Side-chain changes in an antibody Fv against a putative gamma-glutamylcyclotransferase

Target, a putative gamma-glutamylcyclotransferase from Chloroflexota (possibly a single domain): MFNILFTYGTLQYPDVQQAVFGRVTQMTPDILDGFIKEQIVLGDNSYPIIRQNPKTFVIGKRMQVTPEELVLIDRYETSAYRRIRVTLRSGLSAWVYCE

Starting Fv, numbered sequentially along each chain: VH: QVQLVQSGAEVKKPGSSVKVSCKASGGTFSNLAFSWVRQAPGQGLEWMGGIKAVLGRANYAQKFQGRVTITADESTSTAYMELSSLRSEDTAVYYCARDDKGRKALEFWGQGTLVTVSS VL: DIQMTQSPSSLSASVGDRVTITCRASQSVYKFRNWYQQKPGKAPKLLIYAASSLQSGVPSRFSGSGSGTDFTLTISSLQPEDFATYYCQQSFILPYTFGQGTKVEIK

Computed backbone of the complex, before any changes:
């Protein structure tokens, strides 16, 4: 069965999707309230990560993924400490990778 | 400063199992991700698998799937790697390593544990 | 799995030489490429992470460059303590994979 994943970083790119889970999927803009997008700064490179903050929100996109595809995405999202269930501003339940 | 201290060298017979420990100090367990990497004598580095302590979920390289179990104990800040059905080609130094800053790199390494498998 | 092919397998060099070690990935690993140094009997030591970022305490003579499929470690002026084995590694997708290593020896 399909799950919804909310993404706010490089997983939005078609070439990353193809490399990680073997297909490119349609994505729909959405917002995650109660989180803040920050950067993990590593020298001259940075990577987005989110953490809870009731005063702000994160703009991103949602996409449909299978449970098997979530396992593949877990292998990619190694910088995140958690994958949790959230309710998006659209009202949909989704998975998100966070701090 | 993060330090990783591994259990001591072991000599095992073929068909048995080994469990190597890796105790972390100087960081919090909840932010820890551990990898296990082995190196056979004169050979290169081989990633076996890893675990994110918060998630409790392990990932394994296909070669070791079904023989390796990686766990973590939050109360002792210790990660474990158990390798079963040992063969002579499993003779190697086994390293634990981690990245507590989210770098997607193996920043800190244990001293290594020599496991010798012989009849 | 992403295969990492390292070149050369070994090289001989003198103190002061410029040394270049090349790694090729079977698909792009973007900026998720790391370099490690290992001396005999010791654990590997992280040198370069995220393609080109120096790990704390690593001398500036070490640098990483290249693309997501073809990338290099350069030692601008080889020092006596740099005689070691070097490994590239991708961290784009699990399982992490390493190159086979490059042994840098005194000549």
């Amino acid at each position: 069965m399909f799950n919804i994943l909310f993404t706010y970083g490089t997983l939005q790119y078609p070439d990353v999707q193809q490399a990680v889970f073997g297909r490119v999927t349609q994505m729909t803009p959405d917002i995650l309230d109660g989180f803040i997008k920050e950067q993990i700064v590593l020298g001259d490179n940075s990577y987005p990560i989110i953490r809870q903050n009731p005063k702000t929100f994160v703009i991103g996109k949602r996409m449909q993924v299978t449970p098997e595809e979530l396992v593949l995405i877990d292998r990619y999202e190694t910088s995140a400490y958690r994958r949790i269930r959230v309710t998006l501003r659209s009202g949909l339940s989704a998975w998100v990778y966070c701090e | 400063q993060v330090q990783l201290v591994q259990s001591g060298a072991e000599v095992k017979k073929p068909g048995s199992s080994v469990k190597v420990s890796c105790k972390a100090s100087g960081g919090t367990f909840s932010n820890l991700a551990f990898s296990w990497v082995r190196q056979a004598p004169g050979q290169g580095l081989e990633w076996m698998g890893g675990i994110k302590a918060v998630l409790g979920r392990a990932n394994y390289a296909q070669k070791f799937q079904g023989r390796v179990t990686i766990t973590a104990d939050e109360s002792t800040s210790t990660a474990y790697m158990e390798l079963s059905s040992l063969r002579s080609e499993d003779t190697a130094v086994y390293y634990c390593a981690r990245d507590d800053k989210g770098r997607k790199a193996l920043e800190f390494w244990g001293q290594g544990t020599l496991v010798t498998v012989s009849s | 799995d992403i295969q990492m092919t390292q070149s050369p397998s070994s090289l001989s060099a003198s103190v002061g030489d410029r040394v270049t070690i090349t790694c090729r990935a079977s698909q792009s690993v973007y900026k998720f490429r790391n370099w490690y140094q290992q001396k005999p009997g010791k654990a590997p030591k992280l040198l370069i992470y995220a393609a080109s970022s120096l790990q704390s305490g690593v001398p500036s003579r070490f640098s990483g460059s290249g693309s997501g499929t073809d990338f290099t470690l350069t030692i601008s002026s080889l020092q006596p303590e740099d005689f070691a084995t070097y490994y590239c590694q991708q961290s784009f997708i699990l399982p992490y994979t390493f190159g086979q290593g490059t042994k840098v020896e005194i000549k």

All structures and effects on binding are computed rather than measured, and may be mistaken.

Design 1. Bearing heavy-chain K101P in CDR-H3 and light-chain I93M in CDR-L3, the Fv is predicted to bind more strongly than the starting design. The lysine only grazes target I40 and L42, whereas proline rests against target S79 and hydrogen bonds to it through the backbone. The longer, flexible methionine keeps the isoleucine's contacts with target V20 and Y76 and also reaches L72 and R75. This broader packing may outweigh the loss of a salt bridge between heavy-chain R57 and target D74. The design becomes the current lead.

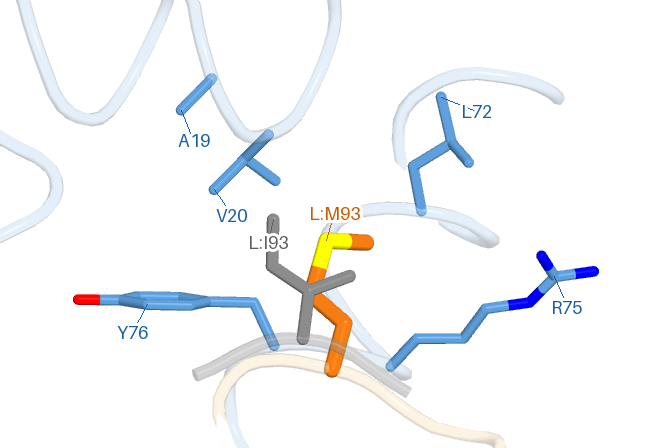
Light-chain I93M near target V20, L72, R75 and Y76, with the old side chain gray, the new one orange and target residues blue. Here and below, any dashes link polar atoms that lie close in one sampled model; the discussion ignores those that don't recur across predictions.

Design 2. Introducing heavy-chain P101L and light-chain L94F is expected to leave binding essentially intact. Leucine gives up the proline's contacts with target S79 and lies against target Y81 instead. In CDR-L3, phenylalanine retains both the packing against target R75 and T78 and the main-chain hydrogen bond to R75, which needs no particular side chain. Neither change is kept.

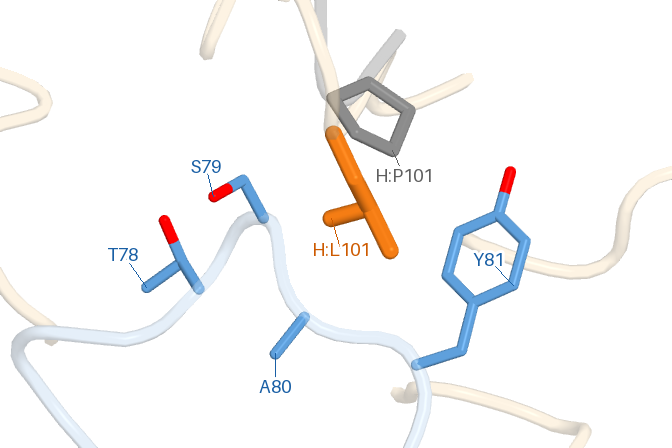
Heavy-chain P101L with target T78, S79, A80 and Y81.

Design 3. Heavy-chain K104L with light-chain S53G amounts to a large downgrade in predicted binding. In the current lead, K104 of CDR-H3 hydrogen bonds to target T78, while S53 of CDR-L2 merely brushes target G43 and D44. Leucine has no side-chain hydrogen-bond donor, making it the likelier cause, but the variant cannot be placed reliably on the target. Both changes are discarded.

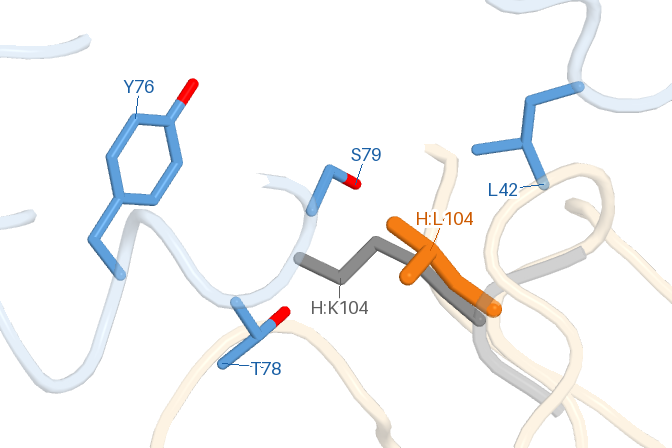
Heavy-chain K104L laid onto the earlier design's pose, with target L42, Y76, T78 and S79.

Design 4. The light-chain F32Y and F92L variant is predicted to bind the target much better. In CDR-L1, F32 lies against target Y47, but tyrosine turns to target Y76, packing against it and adding a hydrogen bond. In CDR-L3, the smaller leucine still covers target A19, V20 and Y76. The pose shifts, and heavy-chain P101 gains contact with target Y47 while losing its hydrogen bond to S79. Closer complementarity around target Y76 may explain the gain, though neither change is tested alone. This becomes the current lead.

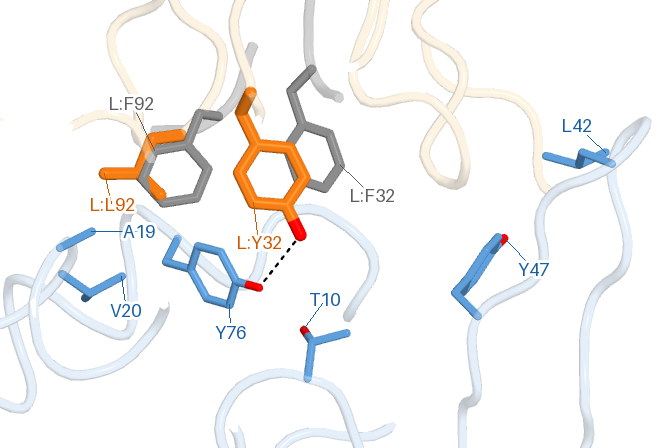
Light-chain F32Y and F92L with target A19, V20, Y47 and Y76.

Design 5. When light-chain Y30R and L92S are introduced into the current lead, predicted binding declines steeply. Y30 of CDR-L1 normally rests on target D15 and V16, and L92 on target A19, V20 and Y76. No dependable model of the complex emerges, but replacing both with polar side chains plausibly strips the cover from a largely nonpolar helical surface. Neither is retained.

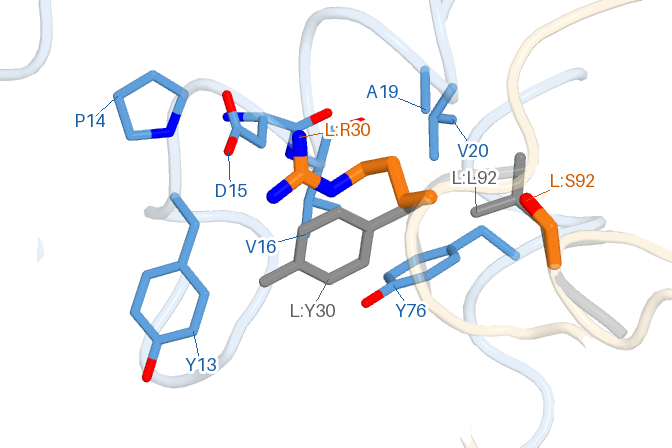
Light-chain Y30R and L92S laid onto the earlier design's pose, with target D15, V16, A19, V20 and Y76.

Design 6. Heavy-chain K52R and light-chain L94E together move predicted binding essentially nowhere. In CDR-H2, the lysine lies against target Y81, whereas arginine hydrogen bonds to target Y47 and the A80 backbone and forms a salt bridge with E99. The glutamate keeps the leucine's contact with target T78 and its main-chain bond to R75. Lost contacts from heavy-chain P101 to target S79 and heavy-chain K104 to target T78 may offset the gains. The current lead stands.

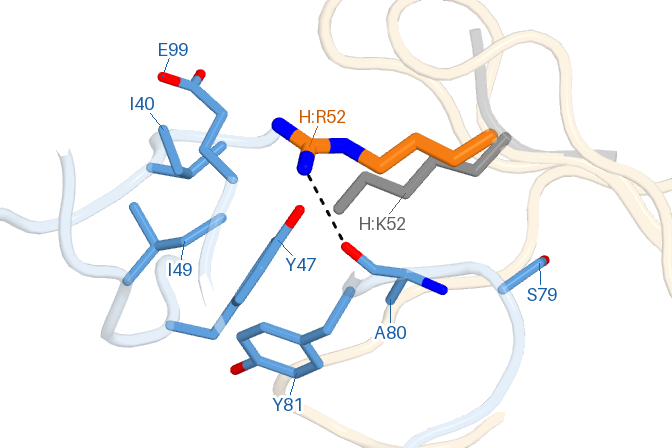
Heavy-chain K52R with target Y47, A80, Y81 and E99.

Design 7. Bearing heavy-chain K104M and light-chain L92F, the Fv is predicted to bind far less strongly, and its position on the target is uncertain. Methionine approximates the length of lysine but cannot reproduce its hydrogen bonds to target T78 and the Y76 backbone. Phenylalanine occupied light-chain position 92 in earlier leads, which points toward K104M, although the ring may fit poorly once light-chain Y32 is present. Both changes are dropped.

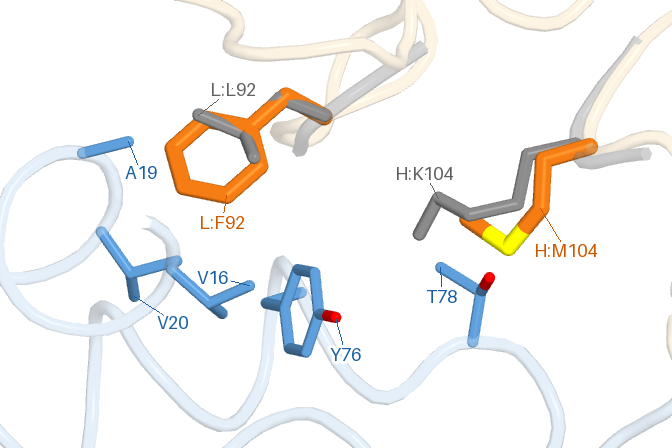
Light-chain L92F and heavy-chain K104M laid onto the earlier design's pose, with target A19, V20, Y76 and T78.

Design 8. Introducing heavy-chain L55V and P101M should, by prediction, leave binding about the same. In CDR-H2, valine settles against target Y81, which the leucine hardly reaches. Methionine preserves the proline's packing against target Y47 and S79 but not L42. Heavy-chain K104 again loses its bond to target T78, so that bond appears dispensable. The current lead is unchanged.

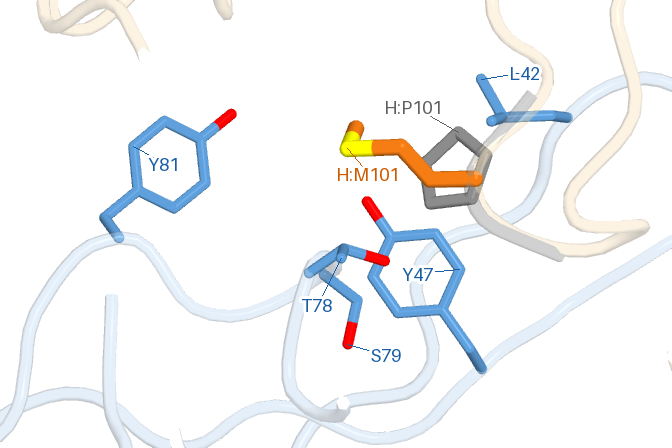
Heavy-chain P101M with target L42, Y47, S79 and Y81.

Design 9. Heavy-chain L55T with G102R can be regarded as neutral for predicted binding. Threonine loses the leucine's marginal contact with target Y81. In CDR-H3, arginine only skims target N45 and Y47, much as glycine does, so its bulk and charge find little use. Heavy-chain K52 trades contact with target Y81 for A80 and a salt bridge with E99, without net benefit. Neither change is carried forward.

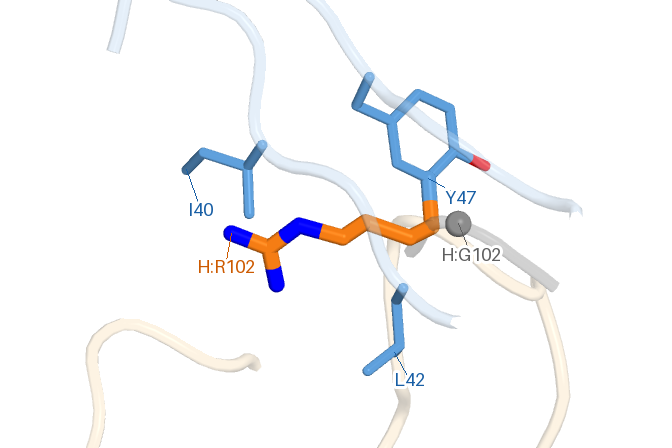
Heavy-chain G102R with target I40, L42 and Y47.

Design 10. The heavy-chain N31Q and light-chain Y96S variant is expected to bind the target much worse. N31 of CDR-H1 and Y96 of CDR-L3 make only glancing contact with target Y81 and T78, respectively, and their replacements make none consistently. These small losses do not explain the result. A tyrosine at this light-chain position often supports the junction of the variable domains, so an indirect effect is possible. Both changes are rejected.

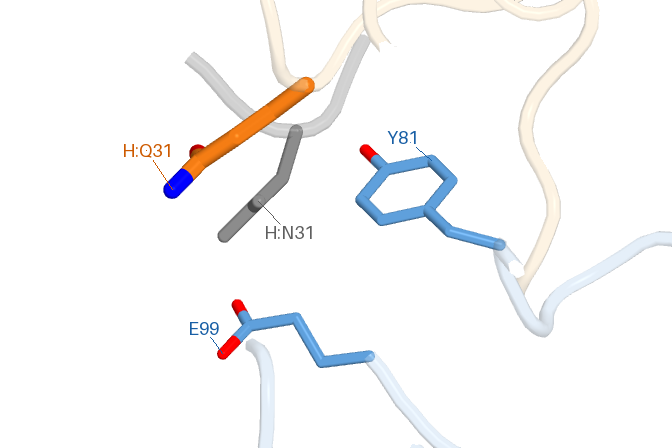
Heavy-chain N31Q with target Y81 and E99.

Design 11. When heavy-chain R98P and light-chain L92N enter the current lead, modelled binding falls sharply. Asparagine hydrogen bonds to the target A19 backbone but gives up the leucine's packing against A19, V20 and Y76, probably a poor exchange on a nonpolar patch. R98 scarcely meets target L42 and proline loses even that contact, but it could also distort the base of CDR-H3. Neither change is kept.

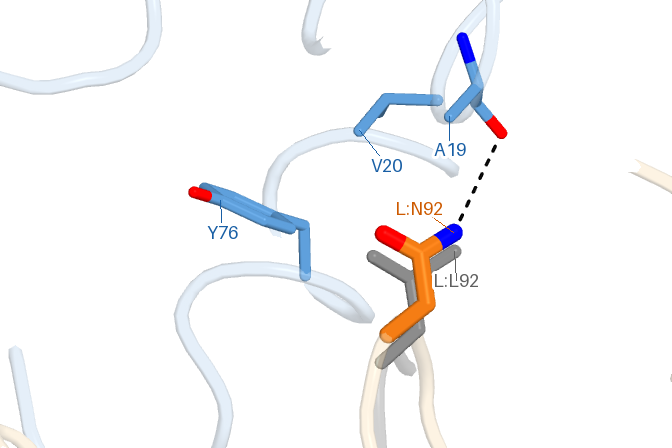
Light-chain L92N with target A19, V20 and Y76.

Design 12. Heavy-chain D100W and light-chain S28D have essentially no net effect on predicted binding. In CDR-H3, tryptophan lies against target L42 just as aspartate does, and its large ring finds no further partner. Position 28 of CDR-L1 remains at the fringe of target A19 with either side chain. The current lead is retained.

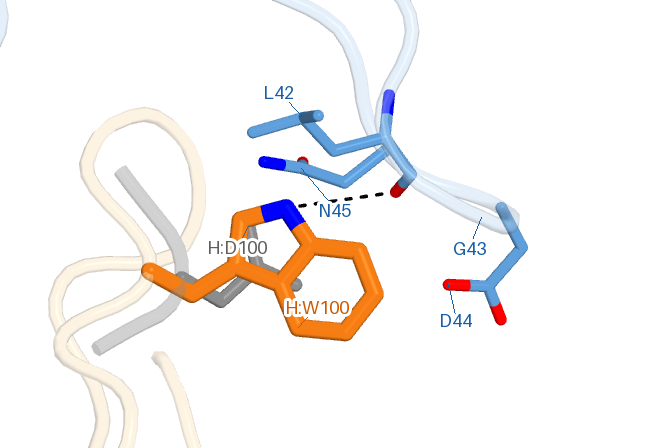
Heavy-chain D100W with target L42, G43, D44 and N45.

Design 13. Bearing heavy-chain G56M and light-chain L92G, the Fv is expected to bind far more weakly, and no reliable bound arrangement is found. Glycine removes the side chain that covers target A19, V20 and Y76. Heavy-chain G56 has no consistent target contact, but replacing it may strain the CDR-H2 turn, so either change could contribute. Both are discarded.

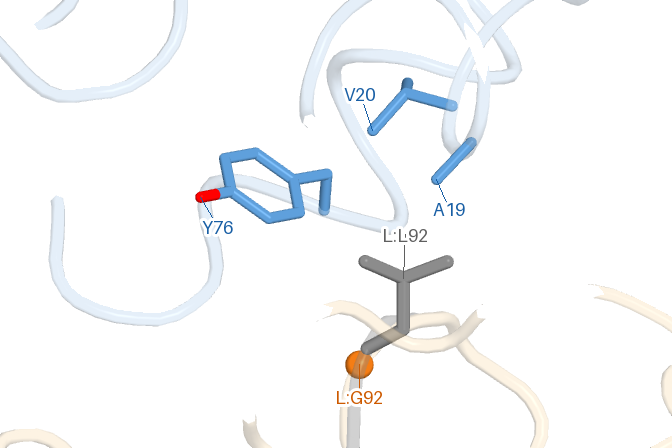
Light-chain L92G with target A19, V20 and Y76.

Design 14. Introducing heavy-chain K104H and light-chain Y96F is predicted to lower binding. Histidine, shorter than lysine and mostly uncharged, loses the hydrogen bonds to target T78 and the Y76 backbone and only grazes Y76. Phenylalanine keeps the tyrosine's slight contact with target T78. The contacts thus implicate K104H, although the missing tyrosine hydroxyl may matter too. The current lead stands.

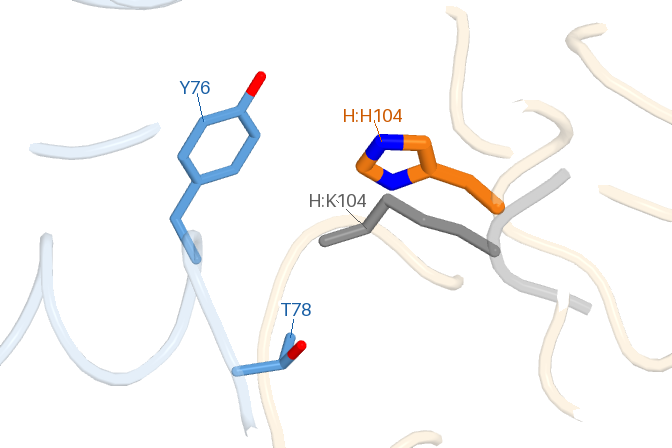
Heavy-chain K104H with target Y76 and T78.

Design 15. Light-chain S28K with L94F represents a large downgrade in computed binding. Lysine, like serine, hardly reaches target A19, and phenylalanine keeps the leucine's contacts while adding packing against target R75. Nearby, however, light-chain L92 loses target V20, and light-chain Y30 moves from target V16 toward A19. This disturbance may be responsible, but its source is unclear, since design 2 accommodates L94F in an earlier lead. Neither change is retained.

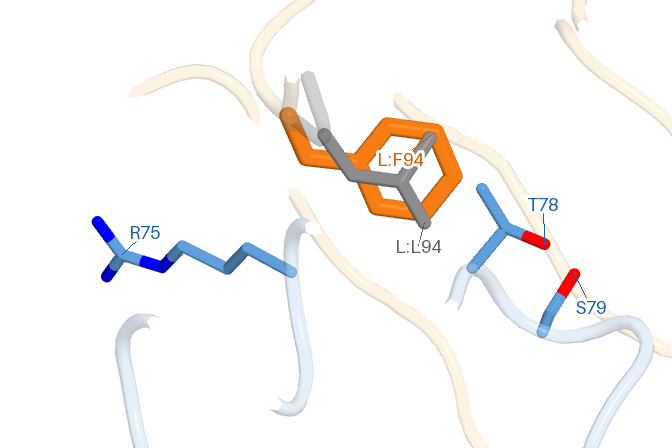
Light-chain L94F with target R75, T78 and S79.

Design 16. The heavy-chain K104R and light-chain L94E variant is predicted to bind the target better. Arginine loses the lysine's bond to target T78, but keeps the one to the Y76 backbone and also packs against that residue. Glutamate preserves the leucine's contacts with target R75 and T78 and adds a hydrogen bond to the S79 backbone. Heavy-chain K52 also gains a salt bridge with target E99. Design 6 contains L94E without a gain, which hints at the arginine or the combination but isolates neither. This becomes the current lead.

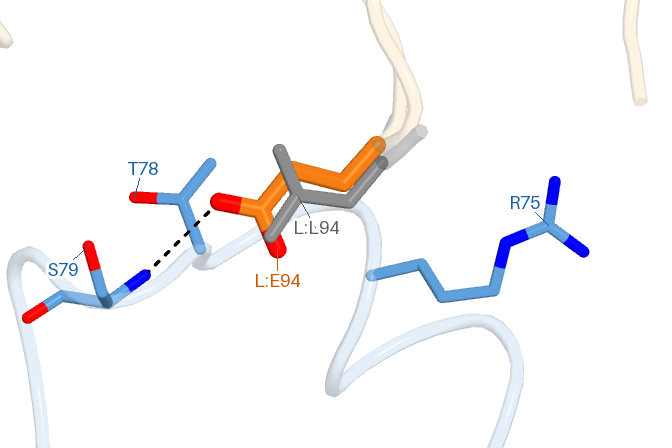
Light-chain L94E with target R75, T78 and S79.

Design 17. When heavy-chain N31D and L55F are introduced into the current lead, predicted binding declines greatly. Aspartate loses the asparagine's packing against target I40. Phenylalanine stays against target E99 but shifts from Y81 to A80, and heavy-chain K52 loses its hydrogen bond to target Y47 and its salt bridge with E99. The larger ring may displace CDR-H2, and an added negative charge may suit the nonpolar I40 poorly. Both changes are dropped.

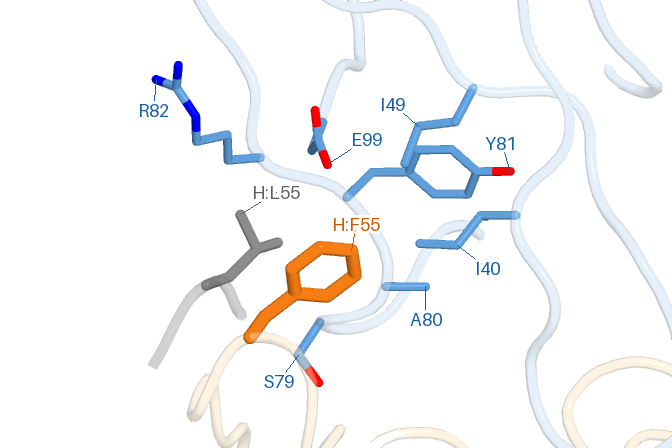
Heavy-chain L55F with target A80, Y81, R82 and E99.

Design 18. Heavy-chain N31D and K52R push predicted binding downward. Aspartate again loses target I40. Arginine keeps the lysine's contacts with target Y47 and A80 but not the salt bridge with E99, and heavy-chain R57 loses its bond to the target Y81 backbone and approaches the like-charged target R82. N31D is common to this decline and the previous one, so it is suspect, though never tested alone. Neither change is kept.

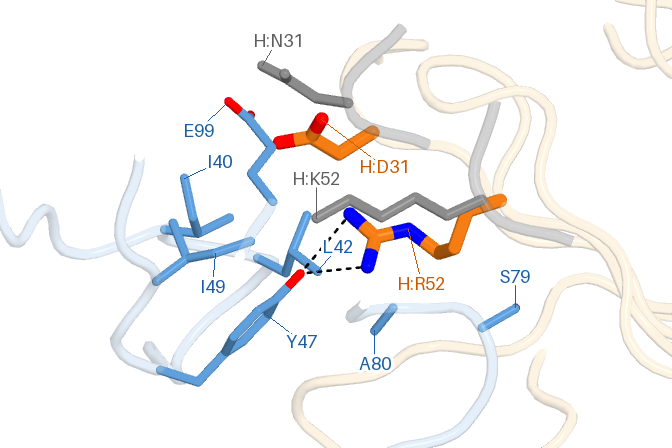
Heavy-chain K52R and N31D with target I40, Y47, A80 and E99.

Design 16 is the best overall, with a confidently modelled interface and far stronger predicted binding than the starting Fv. It carries heavy-chain K101P and K104R and light-chain F32Y, F92L, I93M and L94E.

Final sequence: VH: QVQLVQSGAEVKKPGSSVKVSCKASGGTFSNLAFSWVRQAPGQGLEWMGGIKAVLGRANYAQKFQGRVTITADESTSTAYMELSSLRSEDTAVYYCARDDPGRRALEFWGQGTLVTVSS VL: DIQMTQSPSSLSASVGDRVTITCRASQSVYKYRNWYQQKPGKAPKLLIYAASSLQSGVPSRFSGSGSGTDFTLTISSLQPEDFATYYCQQSLMEPYTFGQGTKVEIK

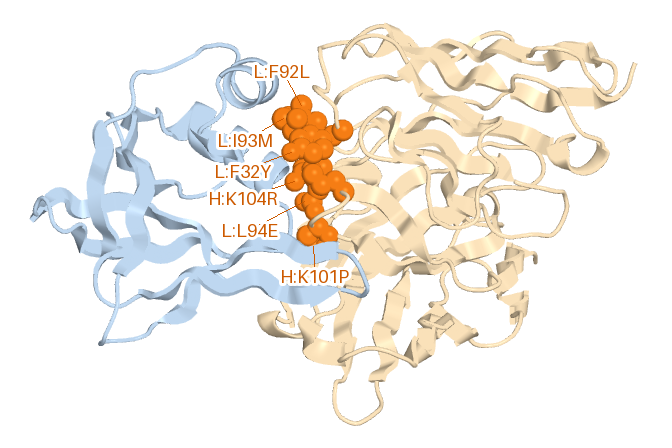
The final complex, with the target pale blue, the Fv pale orange and side chains that differ from the start as orange spheres.

The predictions favor a binder centered on target Y76 and the neighboring helical residues A19 and V20. Nonpolar side chains suit this patch, namely leucine at light-chain 92 and methionine at 93, flanked by light-chain Y30 against target D15 and V16. Target Y76 also takes hydrogen bonds from a tyrosine at light-chain 32 and, through its backbone, from a long basic residue at heavy-chain 104. Along target R75 to S79, light-chain 94 supplies a main-chain bond with varied side chains, and glutamate can add a polar contact. Beyond it, the best model places heavy-chain P101 against target Y47 and A80, heavy-chain K52 between target Y47 and E99, and a neutral heavy-chain N31 against target I40.

With the caveat that every change is tested in a pair, the predictions disfavor polar residues or glycine at light-chain 92, leucine, methionine or histidine at heavy-chain 104, and aspartate at heavy-chain 31. Extra bulk at heavy-chain 100 or 102 brings no evident benefit, and lightly contacting positions such as light-chain 96 cannot be assumed free to vary.